A minibinder against a bacterial Ap4A hydrolase

The target was a bacterial diadenosine tetraphosphate (Ap4A) hydrolase, with this sequence: MAQHPNPCEICARIEKIKAGTDAGFLAELPTGYAVLGDSQFFRGYTVFLCKKPAPDLEDLPPEFRFQFLREMSLVSAAVSKVIKPQKMNVESLGNMVPHLHFHLFPRRLSESEPTKPVWLCAPQGEEAEKWAFDAARDGELISQIRAEIAQVMR

The starting design was a 63-residue minibinder: MTPRQRRVQQIIREVAEVAAEMAFRRGPGSSVTVVVNVPDYADDDDDPPWYPVPIIIDVPRPQ

Computed backbone of the complex, before any changes:
Amino acid sequence: MAQHPNPCEICARIEKIKAGTDAGFLAELPTGYAVLGDSQFFRGYTVFLCKKPAPDLEDLPPEFRFQFLREMSLVSAAVSKVIKPQKMNVESLGNMVPHLHFHLFPRRLSESEPTKPVWLCAPQGEEAEKWAFDAARDGELISQIRAEIAQVMR
Amino acid sequence: MTPRQRRVQQIIREVAEVAAEMAFRRGPGSSVTVVVNVPDYADDDDDPPWYPVPIIIDVPRPQ
Repeated sequence: MAQHPNPCEICARIEKIKAGTDAGFLAELPTGYAVLGDSQFFRGYTVFLCKKPAPDLEDLPPEFRFQFLREMSLVSAAVSKVIKPQKMNVESLGNMVPHLHFHLFPRRLSESEPTKPVWLCAPQGEEAEKWAFDAARDGELISQIRAEIAQVMR
Repeated sequence: MTPRQRRVQQIIREVAEVAAEMAFRRGPGSSVTVVVNVPDYADDDDDPPWYPVPIIIDVPRPQ
């Protein structure tokens, strides 16, 4: 069943999506699920979760892997159209959570530290909680990204 | 080259292709950075260490 330690945060998020209880859900694509990230410090931060619980890209069947990368790029395009960031930082490191996923961080020059990597400038502790995803605040963003994903999937 | 090294090279090519498409779709003056974990393919060991590898595509502004 699972190819990684249990519990897995990605598997847990997918279970919420399947149950219809994930307020940050954006779309299901053939190889993955697009969701808003738990923090919106980088507004529009999105995660593309792989449907297969493989730890690395090498572990995916080649046709599925290429489709997964393609679908990630389409989600990035949709987020970019809504957010219009200066740069997209796309990361799949998996060092702490070995279930394959991509982080899509929209970066803007208006940030306090726009030249620093995400892991060096993201807020911590109580400040991080100010940016936690909020379904009421972020509902318009969700609607806009959902519409753009549907458009790029055409 | 080992079969694993060939697979890793193919993965890097696929990521670079997708990164380029993302960058060019966004147009001149845009930038995309994609970071993936890959094994050190200069190391021909059976179990090489894995490193984060940034693939950076900058689309220059016309002048």

The site combined a helical surface of the target, including Leu57, Glu58, Arg65, Phe66, Leu69 and Arg70, with the exposed edge of a strand running from Gln86 to Ser92. The binder laid its helix against the former and paired the backbone of its first strand with the latter. All structures and binding effects described here were computed, and none is an experimental finding. Each step was compared with the template, meaning the best design up to that point.

The first step, p.Val35Ile, left predicted affinity about level. Binder residue 35 lay in the pairing strand, where its backbone hydrogen-bonded to target Val90 and Ser92 and its side chain rested on Glu91. Isoleucine, also β-branched and suited to strands, preserved these contacts and reached target Trp119 as well, to no evident benefit. The template was unchanged.

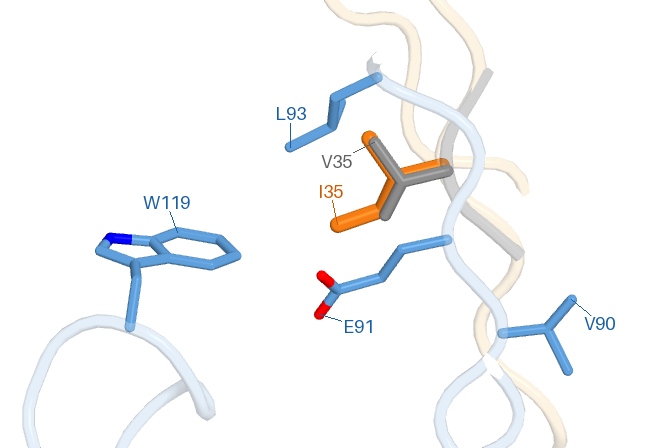
p.Val35Ile near target Val90, Glu91, Leu93 and Trp119, with the old side chain gray, the new one orange and target residues blue. Each close-up shows one of several predicted models, with close polar atoms joined by dashes; the text goes by what most predictions agree on, which may be fewer bonds.

The second step, p.Asp47Asn, brought a predicted gain. Neither residue at this binder loop position made a steady target contact. Elsewhere, binder Tyr41 came to lie against target Glu58 and hydrogen-bond to it, while binder Arg4 lost its salt bridge to that glutamate. Removing a charge from a run of aspartates may have let the loop settle differently. This variant became the template.

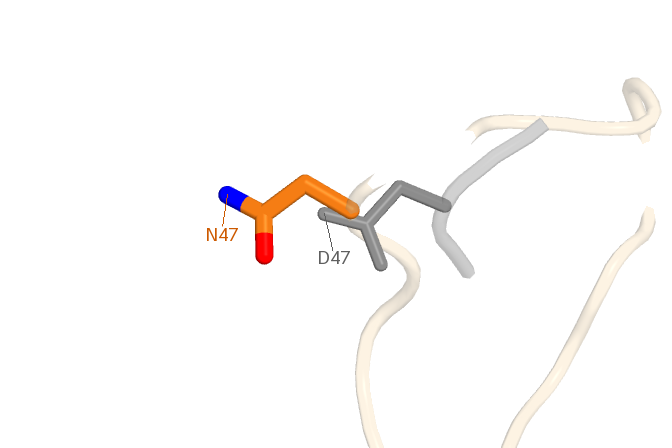
p.Asp47Asn, with no target residue close enough to be drawn.

The third step applied p.Val35Ile to the new template, with essentially no change in predicted binding. The backbone bonds to target Val90 and Ser92 persisted, and isoleucine added a contact with Glu91. It was not retained.

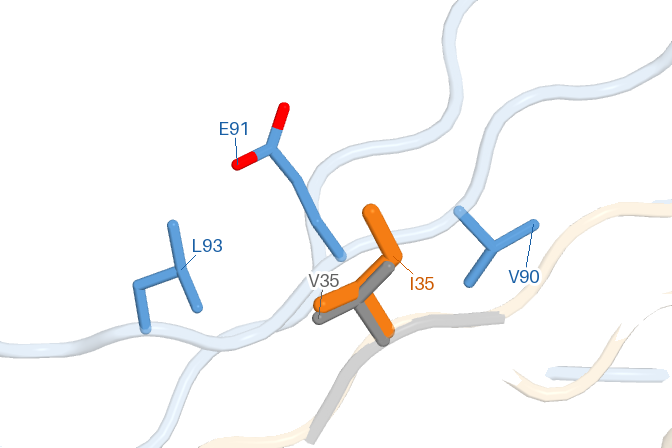
p.Val35Ile beside target Val90, Glu91 and Leu93.

In the fourth step, p.Val36Ile, predicted affinity fell. Both side chains at this binder strand position nestled against target Leu57 and Phe102, but binder Tyr41 now lost its hold on Glu58. Valine probably filled this hydrophobic space already, so that an extra carbon disturbed the nearby fit. The template kept Val36.

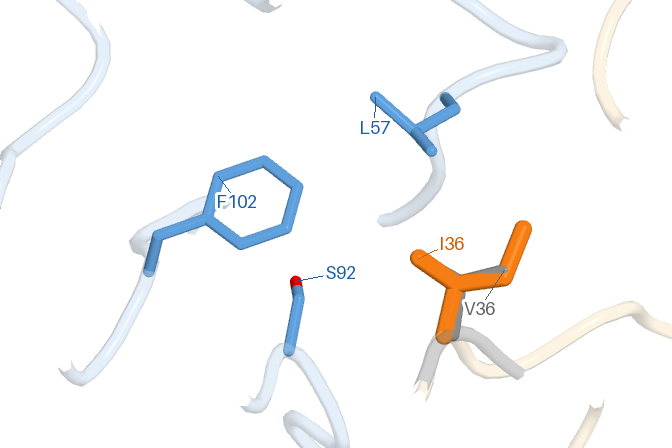
p.Val36Ile among target Leu57, Ser92 and Phe102.

The fifth step, p.Ala20Val + p.Val35Ile + p.Val36Ile, was predicted to bind worse. Binder helix position 20 had no steady target contact before or after, Ile35 reached target Glu91, Leu93 and Trp119, and Ile36 kept the partners valine had. Binder Arg4 regained target Glu58, but Tyr41 again let go of it. The resemblance to the previous step pointed to Ile36, and the set was discarded.

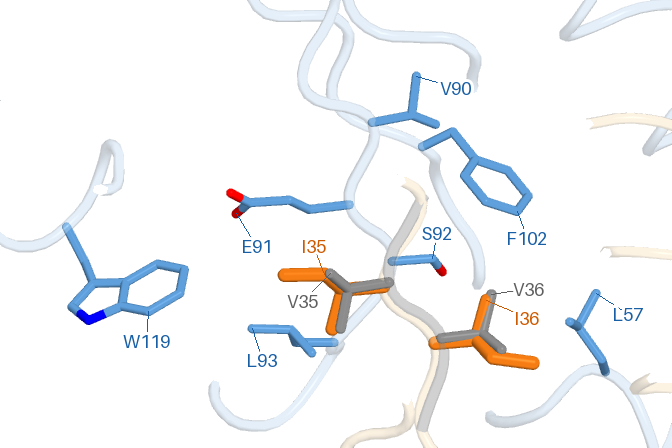
p.Val35Ile and p.Val36Ile with target Leu57, Val90 to Leu93, Phe102 and Trp119.

The sixth step, p.Val35Ile + p.Val36Ile + p.Asp43Asn, gave a predicted loss. Binder loop residue 43 stayed clear of the target, Ile35 touched target Glu91 and Trp119, and Ile36 remained on Leu57 and Phe102. Once more binder Arg4 replaced Tyr41 at target Glu58. Neutralizing this aspartate did not rescue a design carrying Ile36, and the template stood.

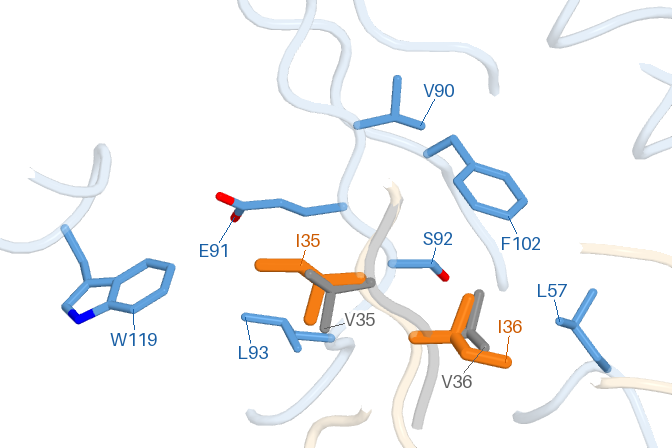
p.Val35Ile and p.Val36Ile against target Leu57, Val90 to Leu93, Phe102 and Trp119.

With the seventh step, p.Glu14Leu + p.Val18Ile + p.Pro52Arg, predicted affinity fell sharply. In the binder helix, Leu14 touched target Arg65, Phe66 and Leu69 but could not make glutamate's salt bridge to Arg65, while Ile18 stayed on Leu69. Arg52, in the second strand, formed a new salt bridge with target Asp56. Binder Glu17 slipped off target Phe66, and Val36 off Leu57. The lost charge pair was a plausible cause, though it was not tested separately. None of the substitutions was kept.

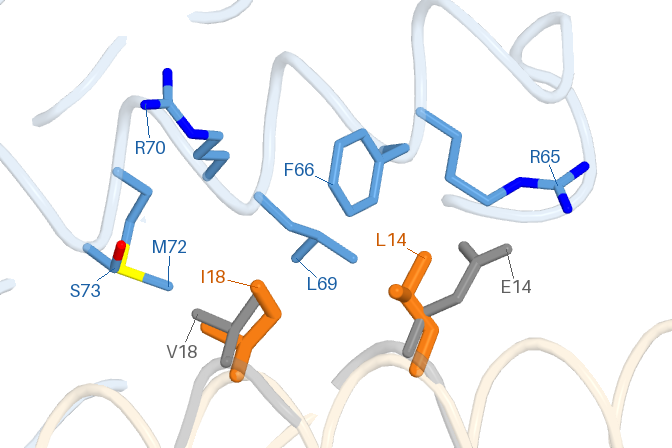
p.Glu14Leu and p.Val18Ile facing target Arg65, Phe66, Leu69, Arg70, Met72 and Ser73.

The eighth step, p.Asn37Thr + p.Tyr51Arg, was predicted to bind better. At the end of the binder's pairing strand, threonine kept the backbone bond to target Ser92 and the packing on Leu93, and exchanged a hydrogen bond to Asn95 for one to the Leu93 backbone. A short, β-branched hydroxyl side chain may suit this spot. Binder residue 51 made no steady target contact in either form, but its share could not be separated. Both substitutions entered the template.

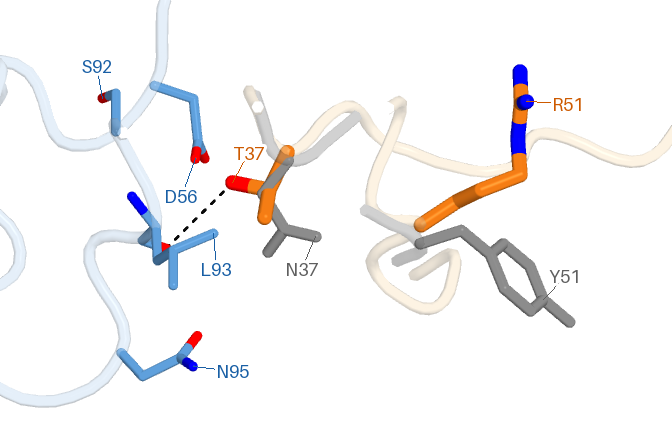
p.Asn37Thr and p.Tyr51Arg with target Asp56, Ser92, Leu93 and Asn95.

A large predicted loss followed the ninth step, p.Thr37Gln + p.Trp50Asn. The longer glutamine reached target Asn95 and gave up the bond to the Leu93 backbone, reversing the previous exchange. In the binder's second strand, Trp50 had only grazed target Asp56 and Gly94, and asparagine made no steady contact. Binder Tyr41 also lost its hydrogen bond to target Glu58. Either substitution could have been responsible, and both were dropped.

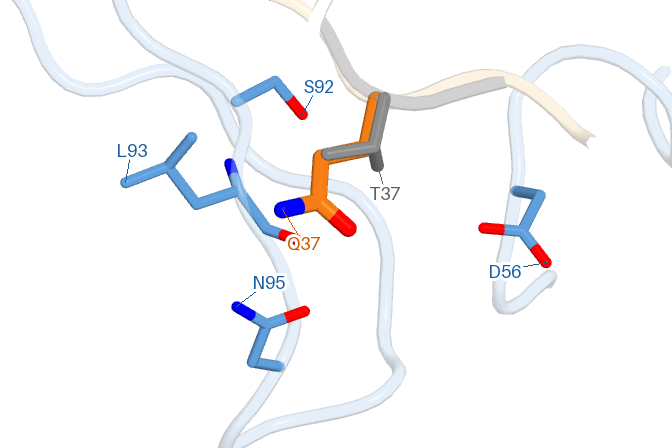
p.Thr37Gln near target Asp56, Ser92, Leu93 and Asn95.

The tenth step, p.Glu17Ile + p.Val34Trp, was predicted to bind much worse. Binder helix residue 17 still lay on target Phe66. In the strand, Val34 had touched only target Val90, whereas tryptophan also reached Leu69, Met72 and Phe102. Yet binder Thr33 lost its backbone bond to target Met88, and binder Met22 left Met72. The bulky ring may have wedged the partners apart, although Ile17 could have contributed. The template was retained.

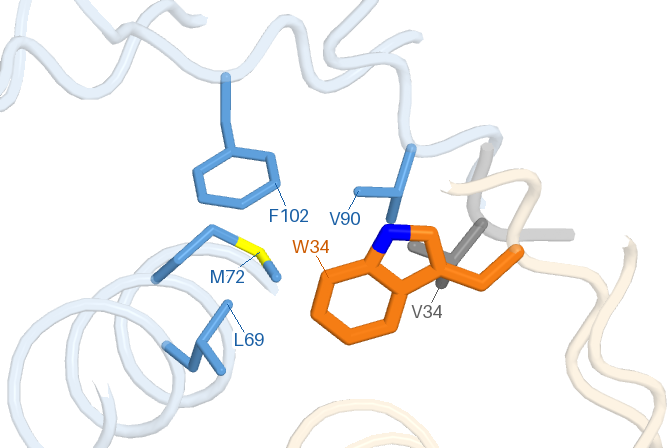
p.Val34Trp among target Leu69, Met72, Val90 and Phe102.

Predicted affinity rose with the eleventh step, p.Ala20Val + p.Val35Ile + p.Trp50Met. Binder Val20 made no steady target contact, and Ile35 reproduced valine's backbone bonds and its packing on target Leu93. The flexible Met50 settled against target Asp56, which tryptophan had merely brushed. Since Ile35 alone had been neutral in earlier templates, Met50 or Val20 was the likelier source of the gain. All three were carried forward.

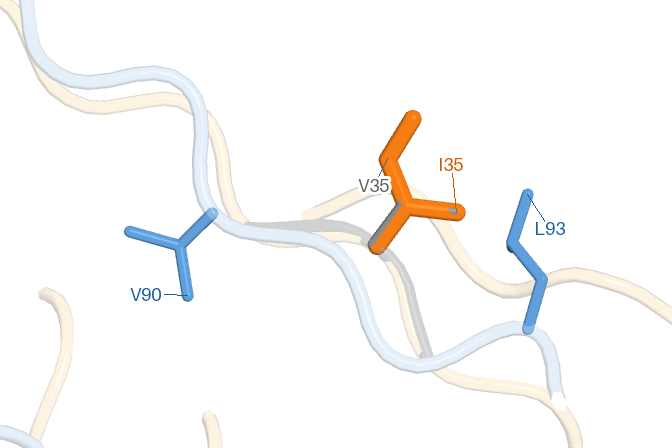
p.Val35Ile beside target Val90 and Leu93.

The twelfth step, p.Val15Pro, produced a large predicted loss. Val15 had packed against target Leu69 from the middle of the binder helix, and the variant could not be placed reliably on the target. Proline lacks the amide hydrogen that helical bonding needs, so it probably distorted the helix. Valine stayed.

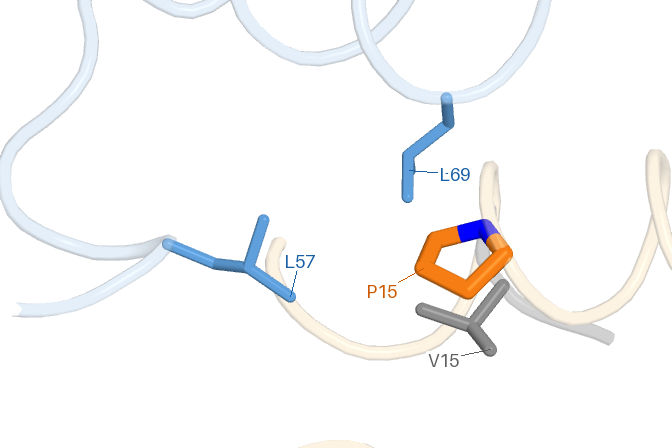
p.Val15Pro, overlaid on the template's pose, with target Leu57 and Leu69.

In the thirteenth step, p.Glu14Arg + p.Thr33Ile, predicted affinity dropped steeply. No dependable binding geometry emerged, so only the old contacts could guide interpretation. Arginine would put a positive charge where binder Glu14 had paired with target Arg65, and isoleucine would remove the hydroxyl with which binder Thr33 had bonded to target Lys87. Either change might have sufficed, and neither was adopted.

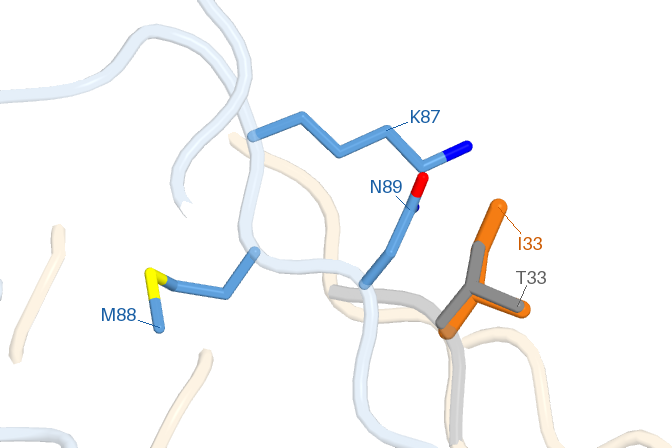
p.Thr33Ile, overlaid on the template's pose, with target Lys87, Met88 and Asn89.

The fourteenth step, p.Val32Ser, was predicted to bind far worse. This binder strand residue hardly met the target, with valine skimming Lys87 and Met88 and serine only Met88. Even so, binder Thr37 lost its backbone bond to target Ser92, and binder Arg26 came away from Met88. Valine may have steadied the strand or the binder's own core, a role that small, polar serine would fill poorly. The substitution was rejected.

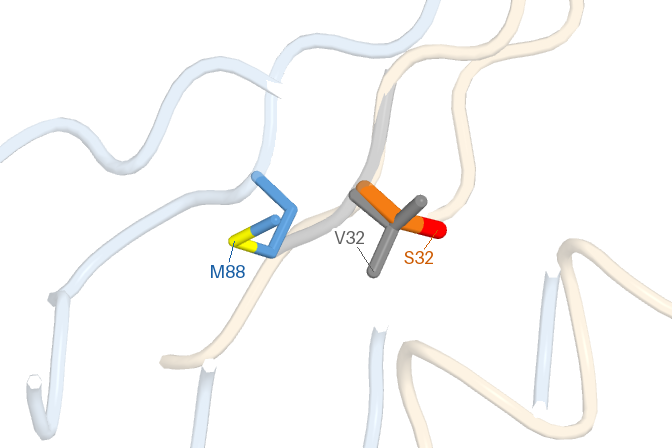
p.Val32Ser next to target Met88.

The fifteenth step, p.Arg7Tyr + p.Ile11Asp + p.Val36Leu, led to a large predicted loss. The complex was too uncertain for new contacts to be read. In the template's helix, Arg7 had formed a salt bridge with target Glu58 and Ile11 had packed on Leu57, Glu58 and Arg65. Tyrosine would forfeit the charge pair, aspartate would place an acid beside Glu58, and leucine would enlarge binder position 36, where isoleucine had already fared poorly. Blame could not be apportioned, and the template stood.

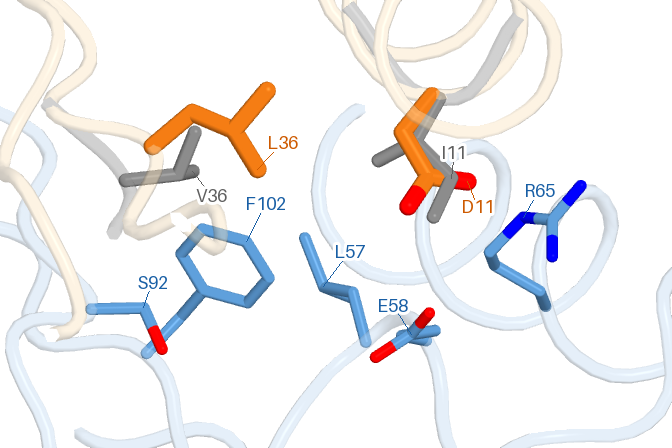
p.Ile11Asp and p.Val36Leu, overlaid on the template's pose, with target Leu57, Glu58, Arg65, Ser92 and Phe102.

Predicted affinity fell markedly in the sixteenth step, p.Ser31Trp. At the start of the binder's pairing strand, tryptophan kept serine's contact with target Lys87 and its backbone bond to Met88. Farther away, binder Tyr41 left target Glu58, binder Met50 left Asp56, and binder Arg25 came close to the like-charged target Arg70. A new salt bridge from binder Asp58 to target Lys87 did not compensate. The large ring may have shifted the whole binder, and it was not kept.

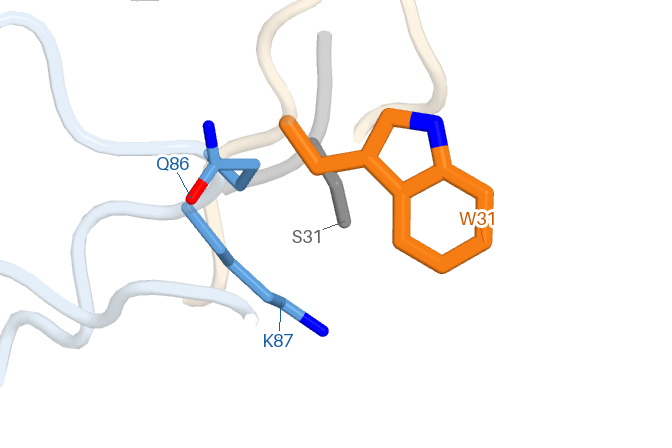
p.Ser31Trp beside target Gln86 and Lys87.

The best design was therefore that of the eleventh step, carrying p.Ala20Val + p.Val35Ile + p.Asn37Thr + p.Asp47Asn + p.Trp50Met + p.Tyr51Arg. It was predicted to bind far better than the starting design, with a confidently modelled interface. Its sequence was: MTPRQRRVQQIIREVAEVAVEMAFRRGPGSSVTVIVTVPDYADDDDNPPMRPVPIIIDVPRPQ

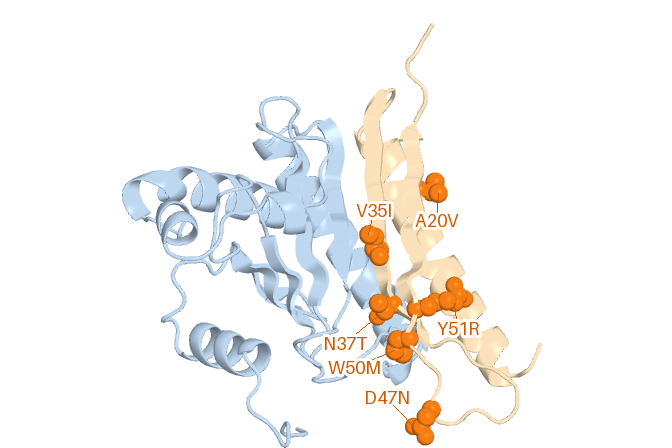
The final complex, with the target pale blue, the binder pale orange and side chains that differ from the start as orange spheres.

The predictions favored a binder whose strand paired closely with target Met88, Val90 and Ser92 through compact residues: Ser31, Thr33, valines at 32, 34 and 36, valine or isoleucine at 35, and Thr37 bonding to the target's Leu93 backbone. They favored an unbroken helix with hydrophobic Ile11, Val15, Val18 and Met22 covering target Leu57, Leu69 and Met72, flanked by Arg7, Glu14 and Glu21 opposite target Glu58, Arg65 and Arg70. At the periphery, the preferred design had a neutral Asn47, Tyr41 on target Glu58 and Met50 on target Asp56.

The predictions argued against proline in the helix, serine at 32, tryptophan at 31 and enlargement of Val36. On the weaker evidence of combined substitutions, they also disfavored tryptophan at 34, an acid at 11 and loss of the charge pairs at 7 and 14. Added side-chain contacts did not rescue designs in which strand pairing or the Tyr41 contact had given way.